The binder covers a surface of mixed character on TusB, a sulfurtransferase complex subunit from Alkalimarinus. Part of it is helical, with hydrophobic side chains set among acidic ones, and part is the exposed edge of a strand at the end of the chain. The starting design, a 77-residue minibinder, meets it with two helices and a strand.

Target: MTTLHILNRSPKQPQPASQCARFYSNNDSVLLIEDAVYYATSATYQRLLNPFQLRKNQPTPTVYALVEDLEARGLASLIHSDIKPISYDQFVDLTVTHDKTSSWY

Starting binder: QEEEKLIKLLFRKLIIYFFEYIYYSFSTPTPPPPGGPKTITITNPEIKKKLKKKLYSLLEIAGEIIALFEELLKKKK

Computed backbone of the complex, before any changes:
């Protein structure tokens, strides 16, 4: 059973990302929407990864970011190479292919 | 153009709210525990197919509305 974890709070409010990391399992995915897309930049991505890296033997998360939210904030050219940018229609496909959707706010 | 940006931002927020609304209509909601996430579980393939269809229909309508507003804003220039 796989979970799509959705984050919508900026790095200035890091608790949702930290709680998400505690529940992230193999084959799960993280989707950044709204102000959480600030995590997707090369300058800030390590702050998203930090709570995941606190756990021994935890895999690096698979991370998507909504292109529409990146473009609205002028971040599209600053994305870290490990981030997978997706459109709204890919967002629909992503939610349908996972068994659970968990929104961390 | 700041008006175009605001309109697009409002529609993006509406799309996210409607995604949550549609997801809740396919499940029996329980209140989340304090500090916990909102979690929706859908494993039935027929329900997933209906959900996908409704979400794509929402995106088509939103795209048409955005394109219409962009066209109208261009003609004012």
């Amino acid at each position: 059973m796989t979970t799509l974890h959705i984050l919508n709070r900026s790095p200035k409010q890091p608790q949702p990302a930290s709680q998400c990391a505690r529940f992230y399992s193999n084959n799960d995915s993280v989707l950044l929407i709204e102000d959480a897309v600030y995590y997707a930049t090369s300058a800030t991505y390590q702050r998203l990864l930090n709570p995941f890296q606190l756990r021994k033997n935890q895999p690096t998360p698979t991370v998507y970011a909504l292109v529409e939210d990146l473009e609205a904030r002028g971040l599209a050219s600053l994305i870290h190479s490990d981030i997978k940018p997706i459109s709204y229609d890919q967002f629909v496909d992503l939610t349908v292919t996972h068994d659970k959707t968990s929104s961390w706010y | 153009q700041e008006e175009e940006k605001l309109i697009k931002l409002l529609f993006r927020k509406l799309i996210i709210y409607f995604f949550e609304y549609i997801y809740y209509s396919f499940s029996t909601p329980t209140p989340p525990p304090p500090g916990g996430p909102k979690t929706i579980t859908i494993t039935n393939p027929e329900i997933k197919k209906k959900l996908k269809k409704k979400l794509y229909s929402l995106l088509e309508i939103a795209g048409e509305i955005i394109a219409l507003f962009e066209e109208l804003l261009k003609k004012k220039k």

All structures and changes in binding described here come from computation, with no measurement to confirm them. Each trial mutates the best design so far and is judged against it.

Trial 1 makes Lys8Ser/Ile40Val. Lys8 has no lasting contact with the target, while Ile40, in the binder's strand, pairs its backbone with the target's Thr101. Predicted binding is improved, and both mutations are kept. Val40 makes the same hydrogen bond and Ser8 stays clear of the target, so the contacts do not explain the gain.

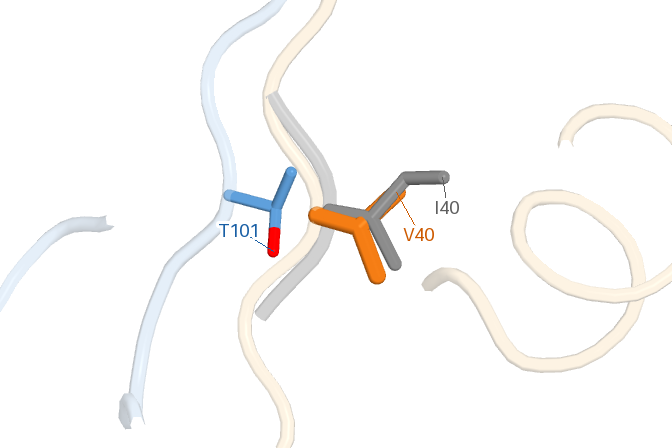
Ile40Val beside the target's Thr101, with the old side chain in gray, the new one in orange and the target in blue. Only one of the repeated predictions is pictured each time, with dashes for its possible hydrogen bonds; some don't hold up in repeat predictions, and the text doesn't count them.

Trial 2 is Lys13Arg/Pro37Ser. Lys13 forms a salt bridge with the target's Glu34, and Pro37 rests against the target's Trp104. The variant ranks worse. It yields no reliable model of the complex, leaving the cause open.

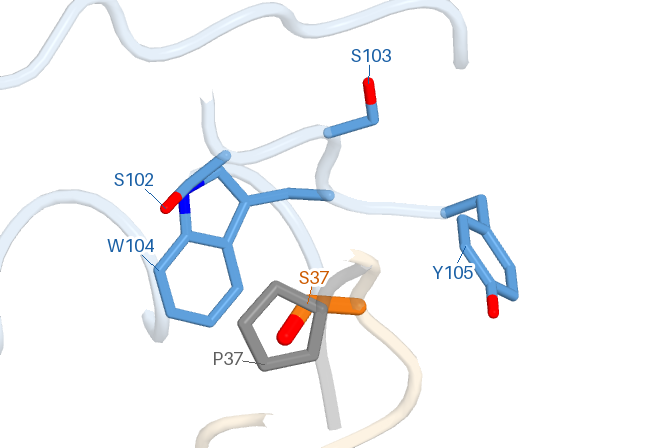
Pro37Ser and the target's Ser102, Ser103, Trp104 and Tyr105.

Trial 3 combines Leu9Lys/Ile16Arg/Ser27Ala/Tyr56Lys. On the target, Leu9 grazes Ala72, Ile16 touches Ile33, and Tyr56 lies across Asp89 and Val92 while hydrogen-bonding to Asp93 and the Asp89 backbone. Ser27 has no regular partner. Predicted binding is greatly reduced, and the binder cannot be placed with confidence. Putting three positive charges where hydrophobic side chains sat may cost too much packing.

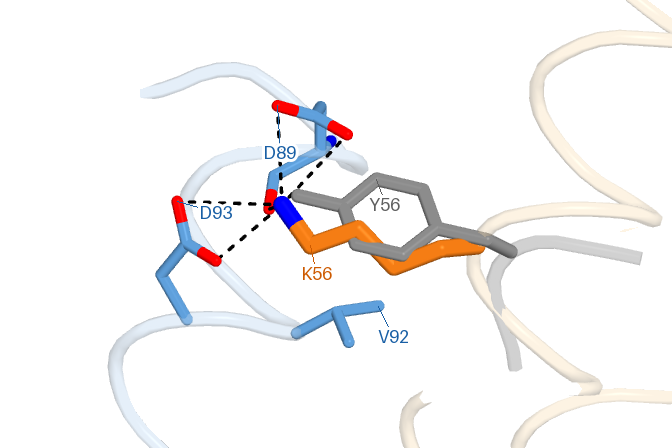
Tyr56Lys with the target's Asp89, Val92 and Asp93.

Trial 4 tries Ile15Phe/Pro37Ser, changing the first-helix residue that leans on the target's Tyr88 and the proline beside the target's Trp104. This is a poorer predicted binder, again without a dependable structure. Phenylalanine might be too bulky there, but it is not tested alone.

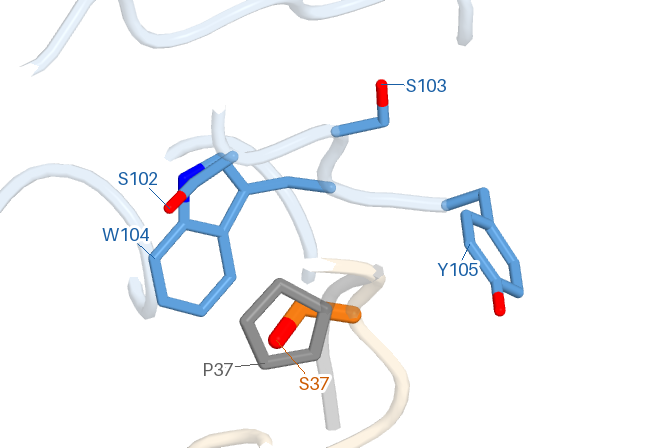
Pro37Ser next to the target's Ser102 through Tyr105.

In trial 5, Pro37Ser/Ile42Val alters the same proline along with Ile42, whose backbone bonds to the target's Asp99. The design scores far below the best so far. Its placement is uncertain, and nothing separates the effects of the two mutations.

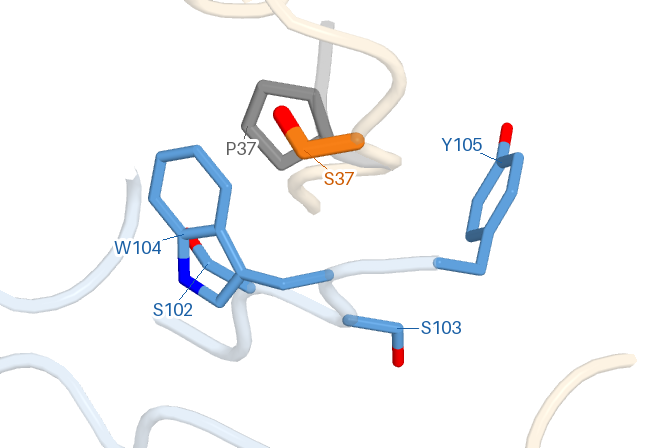
Pro37Ser by the target's Trp104 and its neighbors Ser102, Ser103 and Tyr105.

Trial 6 brings Lys13Gln/Val40Phe/Leu55Trp/Leu59Val. The old residues bridge to the target's Glu34, pair with its Thr101, touch its Val92 and cover its Tyr88, Asp89 and Val92, respectively. The result ranks much worse, with no trustworthy complex. The two large aromatic rings could crowd the interface, and glutamine cannot make the salt bridge.

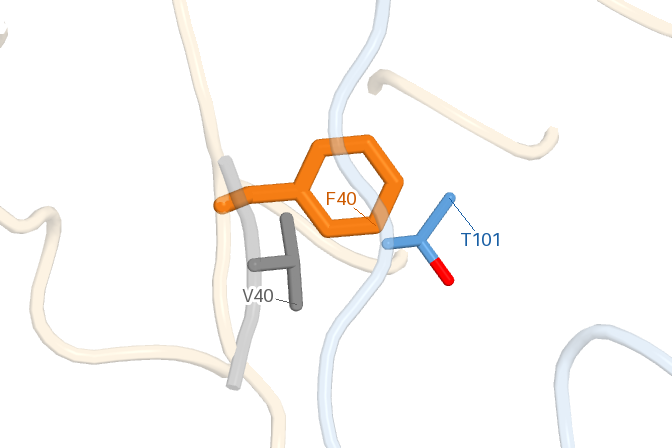
Val40Phe opposite the target's Thr101.

Trial 7 is Tyr23Leu/Pro37Ser. The binder's Tyr23 sits against the target's Thr95 and Thr101, hydrogen-bonding to the latter, and Pro37 contacts the target's Trp104. Predicted binding is greatly improved, and the pair is carried forward. Leu23 still touches both threonines, and Ser37 still meets Trp104. The binder's Glu20 and Tyr24 gain hydrogen bonds to the target's Ser103, although its second helix loses a salt bridge and a hydrogen bond.

The smaller leucine may let the first helix settle against the target's strand. Since Pro37Ser also appeared in three losing variants, Tyr23Leu is the likelier source of the gain, though the two may work together.

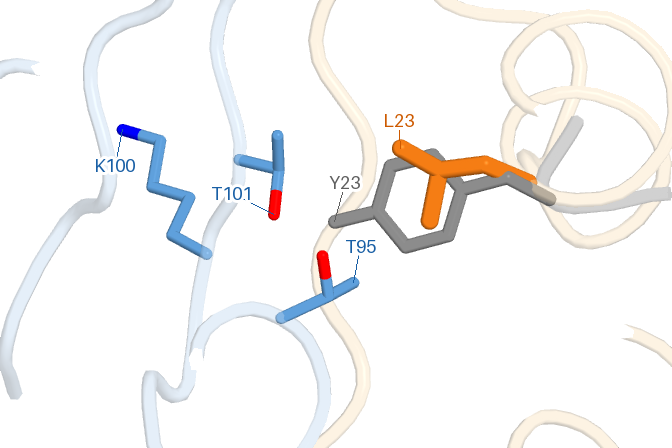
Tyr23Leu among the target's Thr95, Lys100 and Thr101.

Trial 8 makes Ile16Val/Glu20Gln/Thr39Tyr/Leu59Gly. On the target, Ile16 touches Glu34, Glu20 hydrogen-bonds to Ser103 and Tyr105, Thr39 bonds to Ser102, and Leu59 lies on Tyr88 and Asp89. The variant is a far poorer predicted binder, and its position on the target is unresolved. Glycine removes a packing side chain and tends to weaken helices, one plausible cause among several.

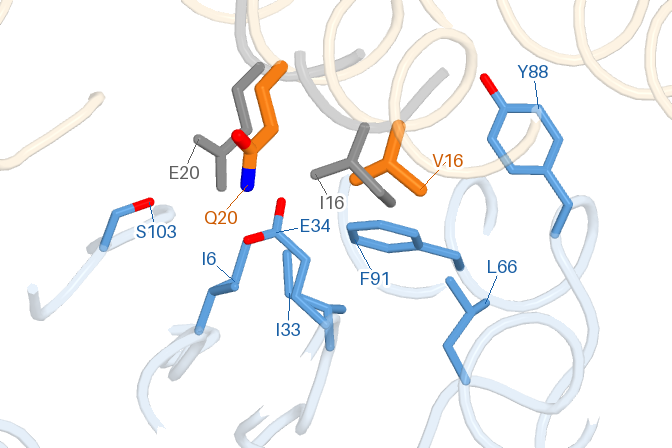
Ile16Val and Glu20Gln with target residues including Ile33, Glu34, Phe91 and Ser103.

Trial 9 tests Leu9Lys/Lys38Pro/Leu59Val/Ala62Thr. Leu9 brushes the target's Ala72 and Arg73, while Lys38 pairs its backbone with the target's Ser103 and lies along its Tyr105. Leu59 contacts the target's Tyr88 and Asp89, and Ala62 is free. Predicted binding is sharply reduced. Pro38 only skims the target's strand, the backbone bond is gone, and the binder's Glu20 and Tyr24 lose hydrogen bonds too. Proline has no amide hydrogen to donate, so it probably breaks the strand pairing. Meanwhile Val59 holds only Tyr88, Lys9 grazes Ala72, and Thr62 finds no partner.

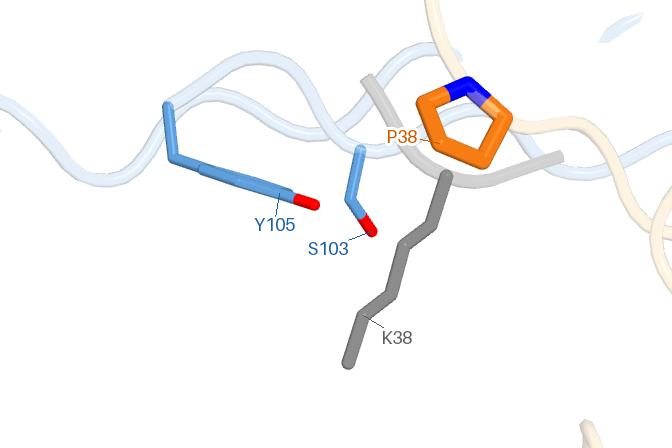
Lys38Pro facing the target's Ser103 and Tyr105.

Trial 10 introduces Leu9Ile/Arg12Glu/Lys48Ala/Tyr56Ile. Besides the light touch of Leu9, these positions reach several acids on the target: Arg12 lies against Glu68, Lys48 bridges to Asp99 and bonds to the Val96 backbone, and Tyr56 contacts Asp89, Val92 and Asp93. The design ranks far worse and gives no credible pose. Reversing one positive charge and deleting another likely suits this acidic surface badly.

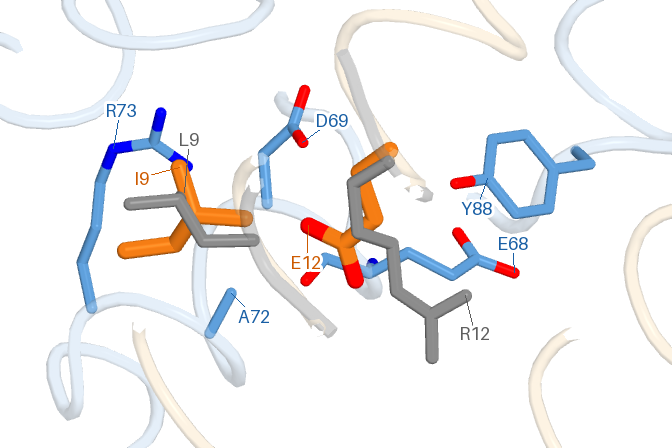
Arg12Glu and Leu9Ile near the target's Glu68, Asp69, Ala72, Arg73 and Tyr88.

Trial 11, Ile15Ala/Tyr56Leu, shrinks the side chain on the target's Tyr88 and the one spanning its Asp89, Val92 and Asp93. It scores well below the best design so far. Ala15 still reaches Tyr88, but Leu56 keeps only Val92 and loses the hydrogen bond to Asp93. Thinner packing on both helices is the likely cost, despite a new salt bridge from the binder's Lys52 to Asp93.

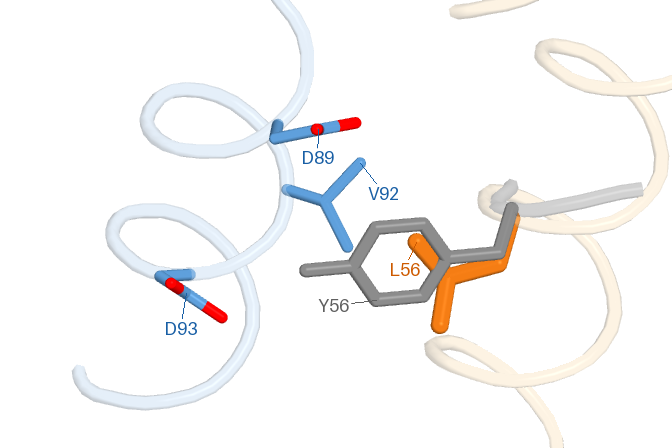
Tyr56Leu over the target's Asp89, Val92 and Asp93.

Trial 12 is Val40Gln/Thr41His/Ile42Arg/Lys52Tyr. The first three run alongside the target's Thr101, Lys100 and Asp99, and Lys52 rests on its Val96. Predicted binding is much reduced, with no convincing complex to inspect. Losing three consecutive β-branched residues, which favor an extended backbone, may destabilize the binder's strand.

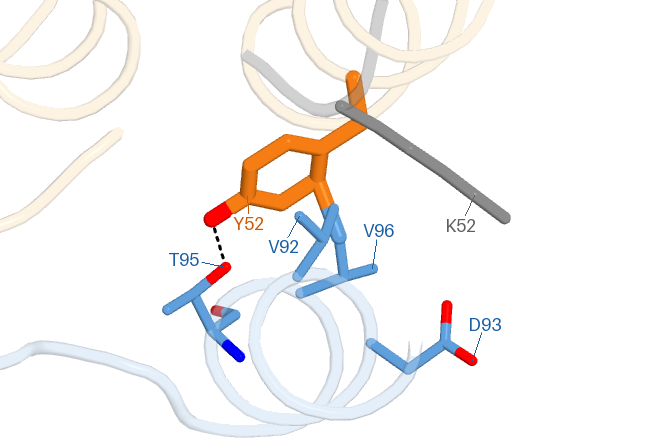
Lys52Tyr with the target's Val92, Asp93, Thr95 and Val96.

Trial 13 makes Leu9Ile/Pro33Leu/Leu59Val/Gly63Glu. Leu9 lightly touches the target's Ala72 and Arg73, and Leu59 its Tyr88 and Asp89 more fully, while Pro33 and Gly63 have no stable contacts. This is a better predicted binder, and all four mutations stay. Leu33, in a binder loop, now nestles against the target's Phe23 and Trp104. Ile9 behaves as leucine did, Val59 retains only Tyr88, and Glu63 sits near the like charges of the target's Glu68 and Asp89. The new hydrophobic contact could account for the gain, as could replacing a helical glycine, but neither is isolated.

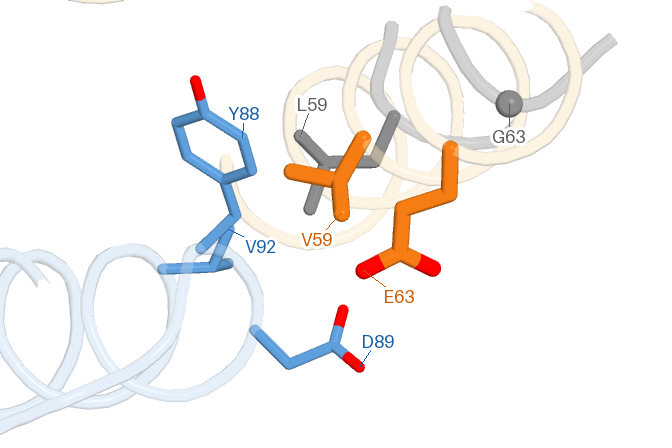
Leu59Val and Gly63Glu beside the target's Tyr88, Asp89 and Val92.

Trial 14 tries Lys13Arg/Phe19Tyr. Lys13 by now only just reaches the target's Glu34, and Phe19 packs against its Phe91 and Val92. The variant ranks worse. Arg13 makes a salt bridge with Glu34, while Tyr19 trades Val92 for the target's Ile6 and Thr95, hydrogen-bonding to the threonine. The binder's Glu20 and Tyr24 each lose a bond to the target's Ser103. The added hydroxyl may nudge the helix out of place, though Lys13Arg has now been in two losing variants and could share the blame.

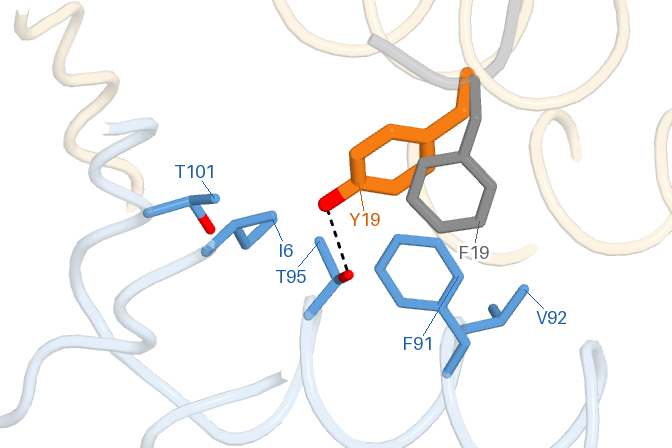
Phe19Tyr amid the target's Ile6, Phe91, Val92, Thr95 and Thr101.

Trial 15 is Ser27Ala/Lys38Val. Ser27 stays away from the target, and Lys38 has its backbone bond to the target's Ser103 and its contact with Tyr105. Predicted binding is essentially unchanged, so neither mutation is adopted. Ala27 remains free and Val38 preserves both interactions, while nearby contacts shuffle. Compared with proline, this suggests that position 38 matters more for its backbone than its charge.

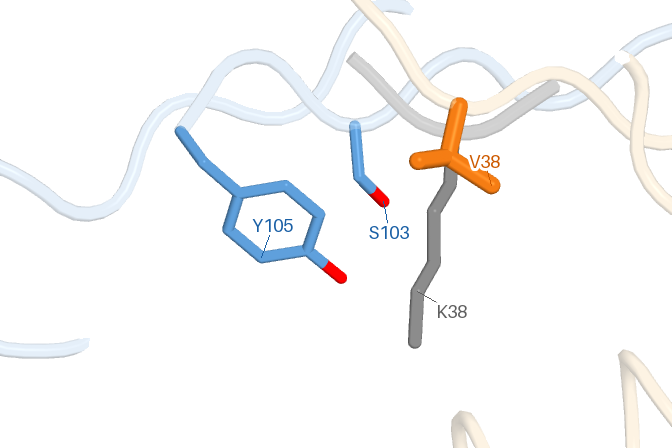
Lys38Val alongside the target's Ser103 and Tyr105.

Trial 16 makes Ile16Gln/Tyr56Lys. Ile16 contacts the target's Ile33, Glu34 and Phe91, and Tyr56 lies on its Asp89 and Val92 with a hydrogen bond to Asp93. Predicted binding is reduced. Gln16 gains a hydrogen bond to the target's Asp69 but loses Phe91, and Lys56 keeps its packing partners while bridging to both aspartates. Exposed polar bonds apparently do not repay the hydrophobic surface given up.

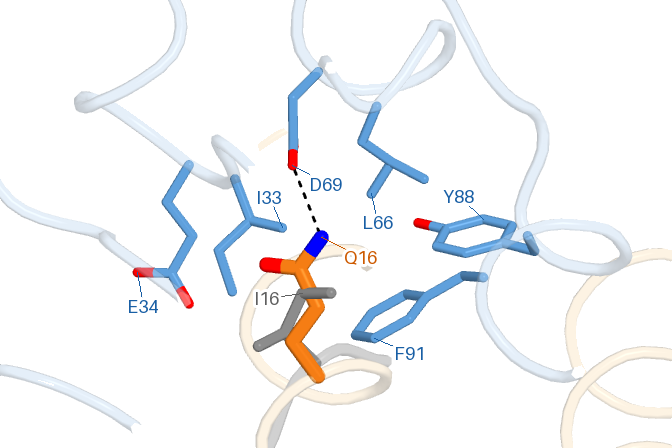
Ile16Gln surrounded by the target's Ile33, Glu34, Leu66, Asp69, Tyr88 and Phe91.

The best design overall is that of trial 13, which ranks far better than the start and has a confidently predicted interface. It carries Lys8Ser/Leu9Ile/Tyr23Leu/Pro33Leu/Pro37Ser/Ile40Val/Leu59Val/Gly63Glu.

Final binder: QEEEKLISILFRKLIIYFFEYILYSFSTPTPPLPGGSKTVTITNPEIKKKLKKKLYSLVEIAEEIIALFEELLKKKK

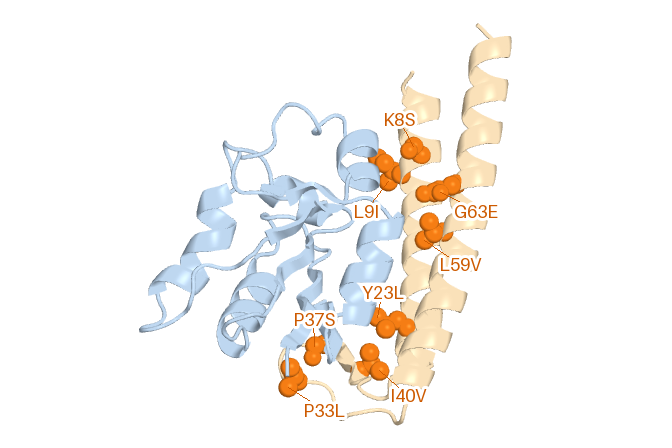
The final complex, with the target pale blue, the binder pale orange and side chains changed from the start as orange spheres.

The predictions favor a binder that pairs with the target's edge from Asp99 to Tyr105, using an unbroken backbone at binder positions 36 to 42 and β-branched side chains at 39 to 42. The binder's Glu20 and Tyr24 support this with hydrogen bonds to the target's Ser103, and Leu33 covers the target's Phe23 and Trp104.

On the helical surface, the predictions favor hydrophobic side chains of the right size. The binder's Ile15, Ile16, Phe19, Leu55 and Val59 cover the target's Ile33, Tyr88, Phe91 and Val92, and its Leu23 fits against Thr95 and Thr101. Tyrosine at binder position 56 supplies both packing and a hydrogen bond, while Arg12 and Lys48 face the target's Glu68 and Asp99.

Judging from mutations made in combination, the things to avoid are proline at binder position 38, glycine at 59, losing those two positive charges, and trading hydrophobic packing for extra polar bonds.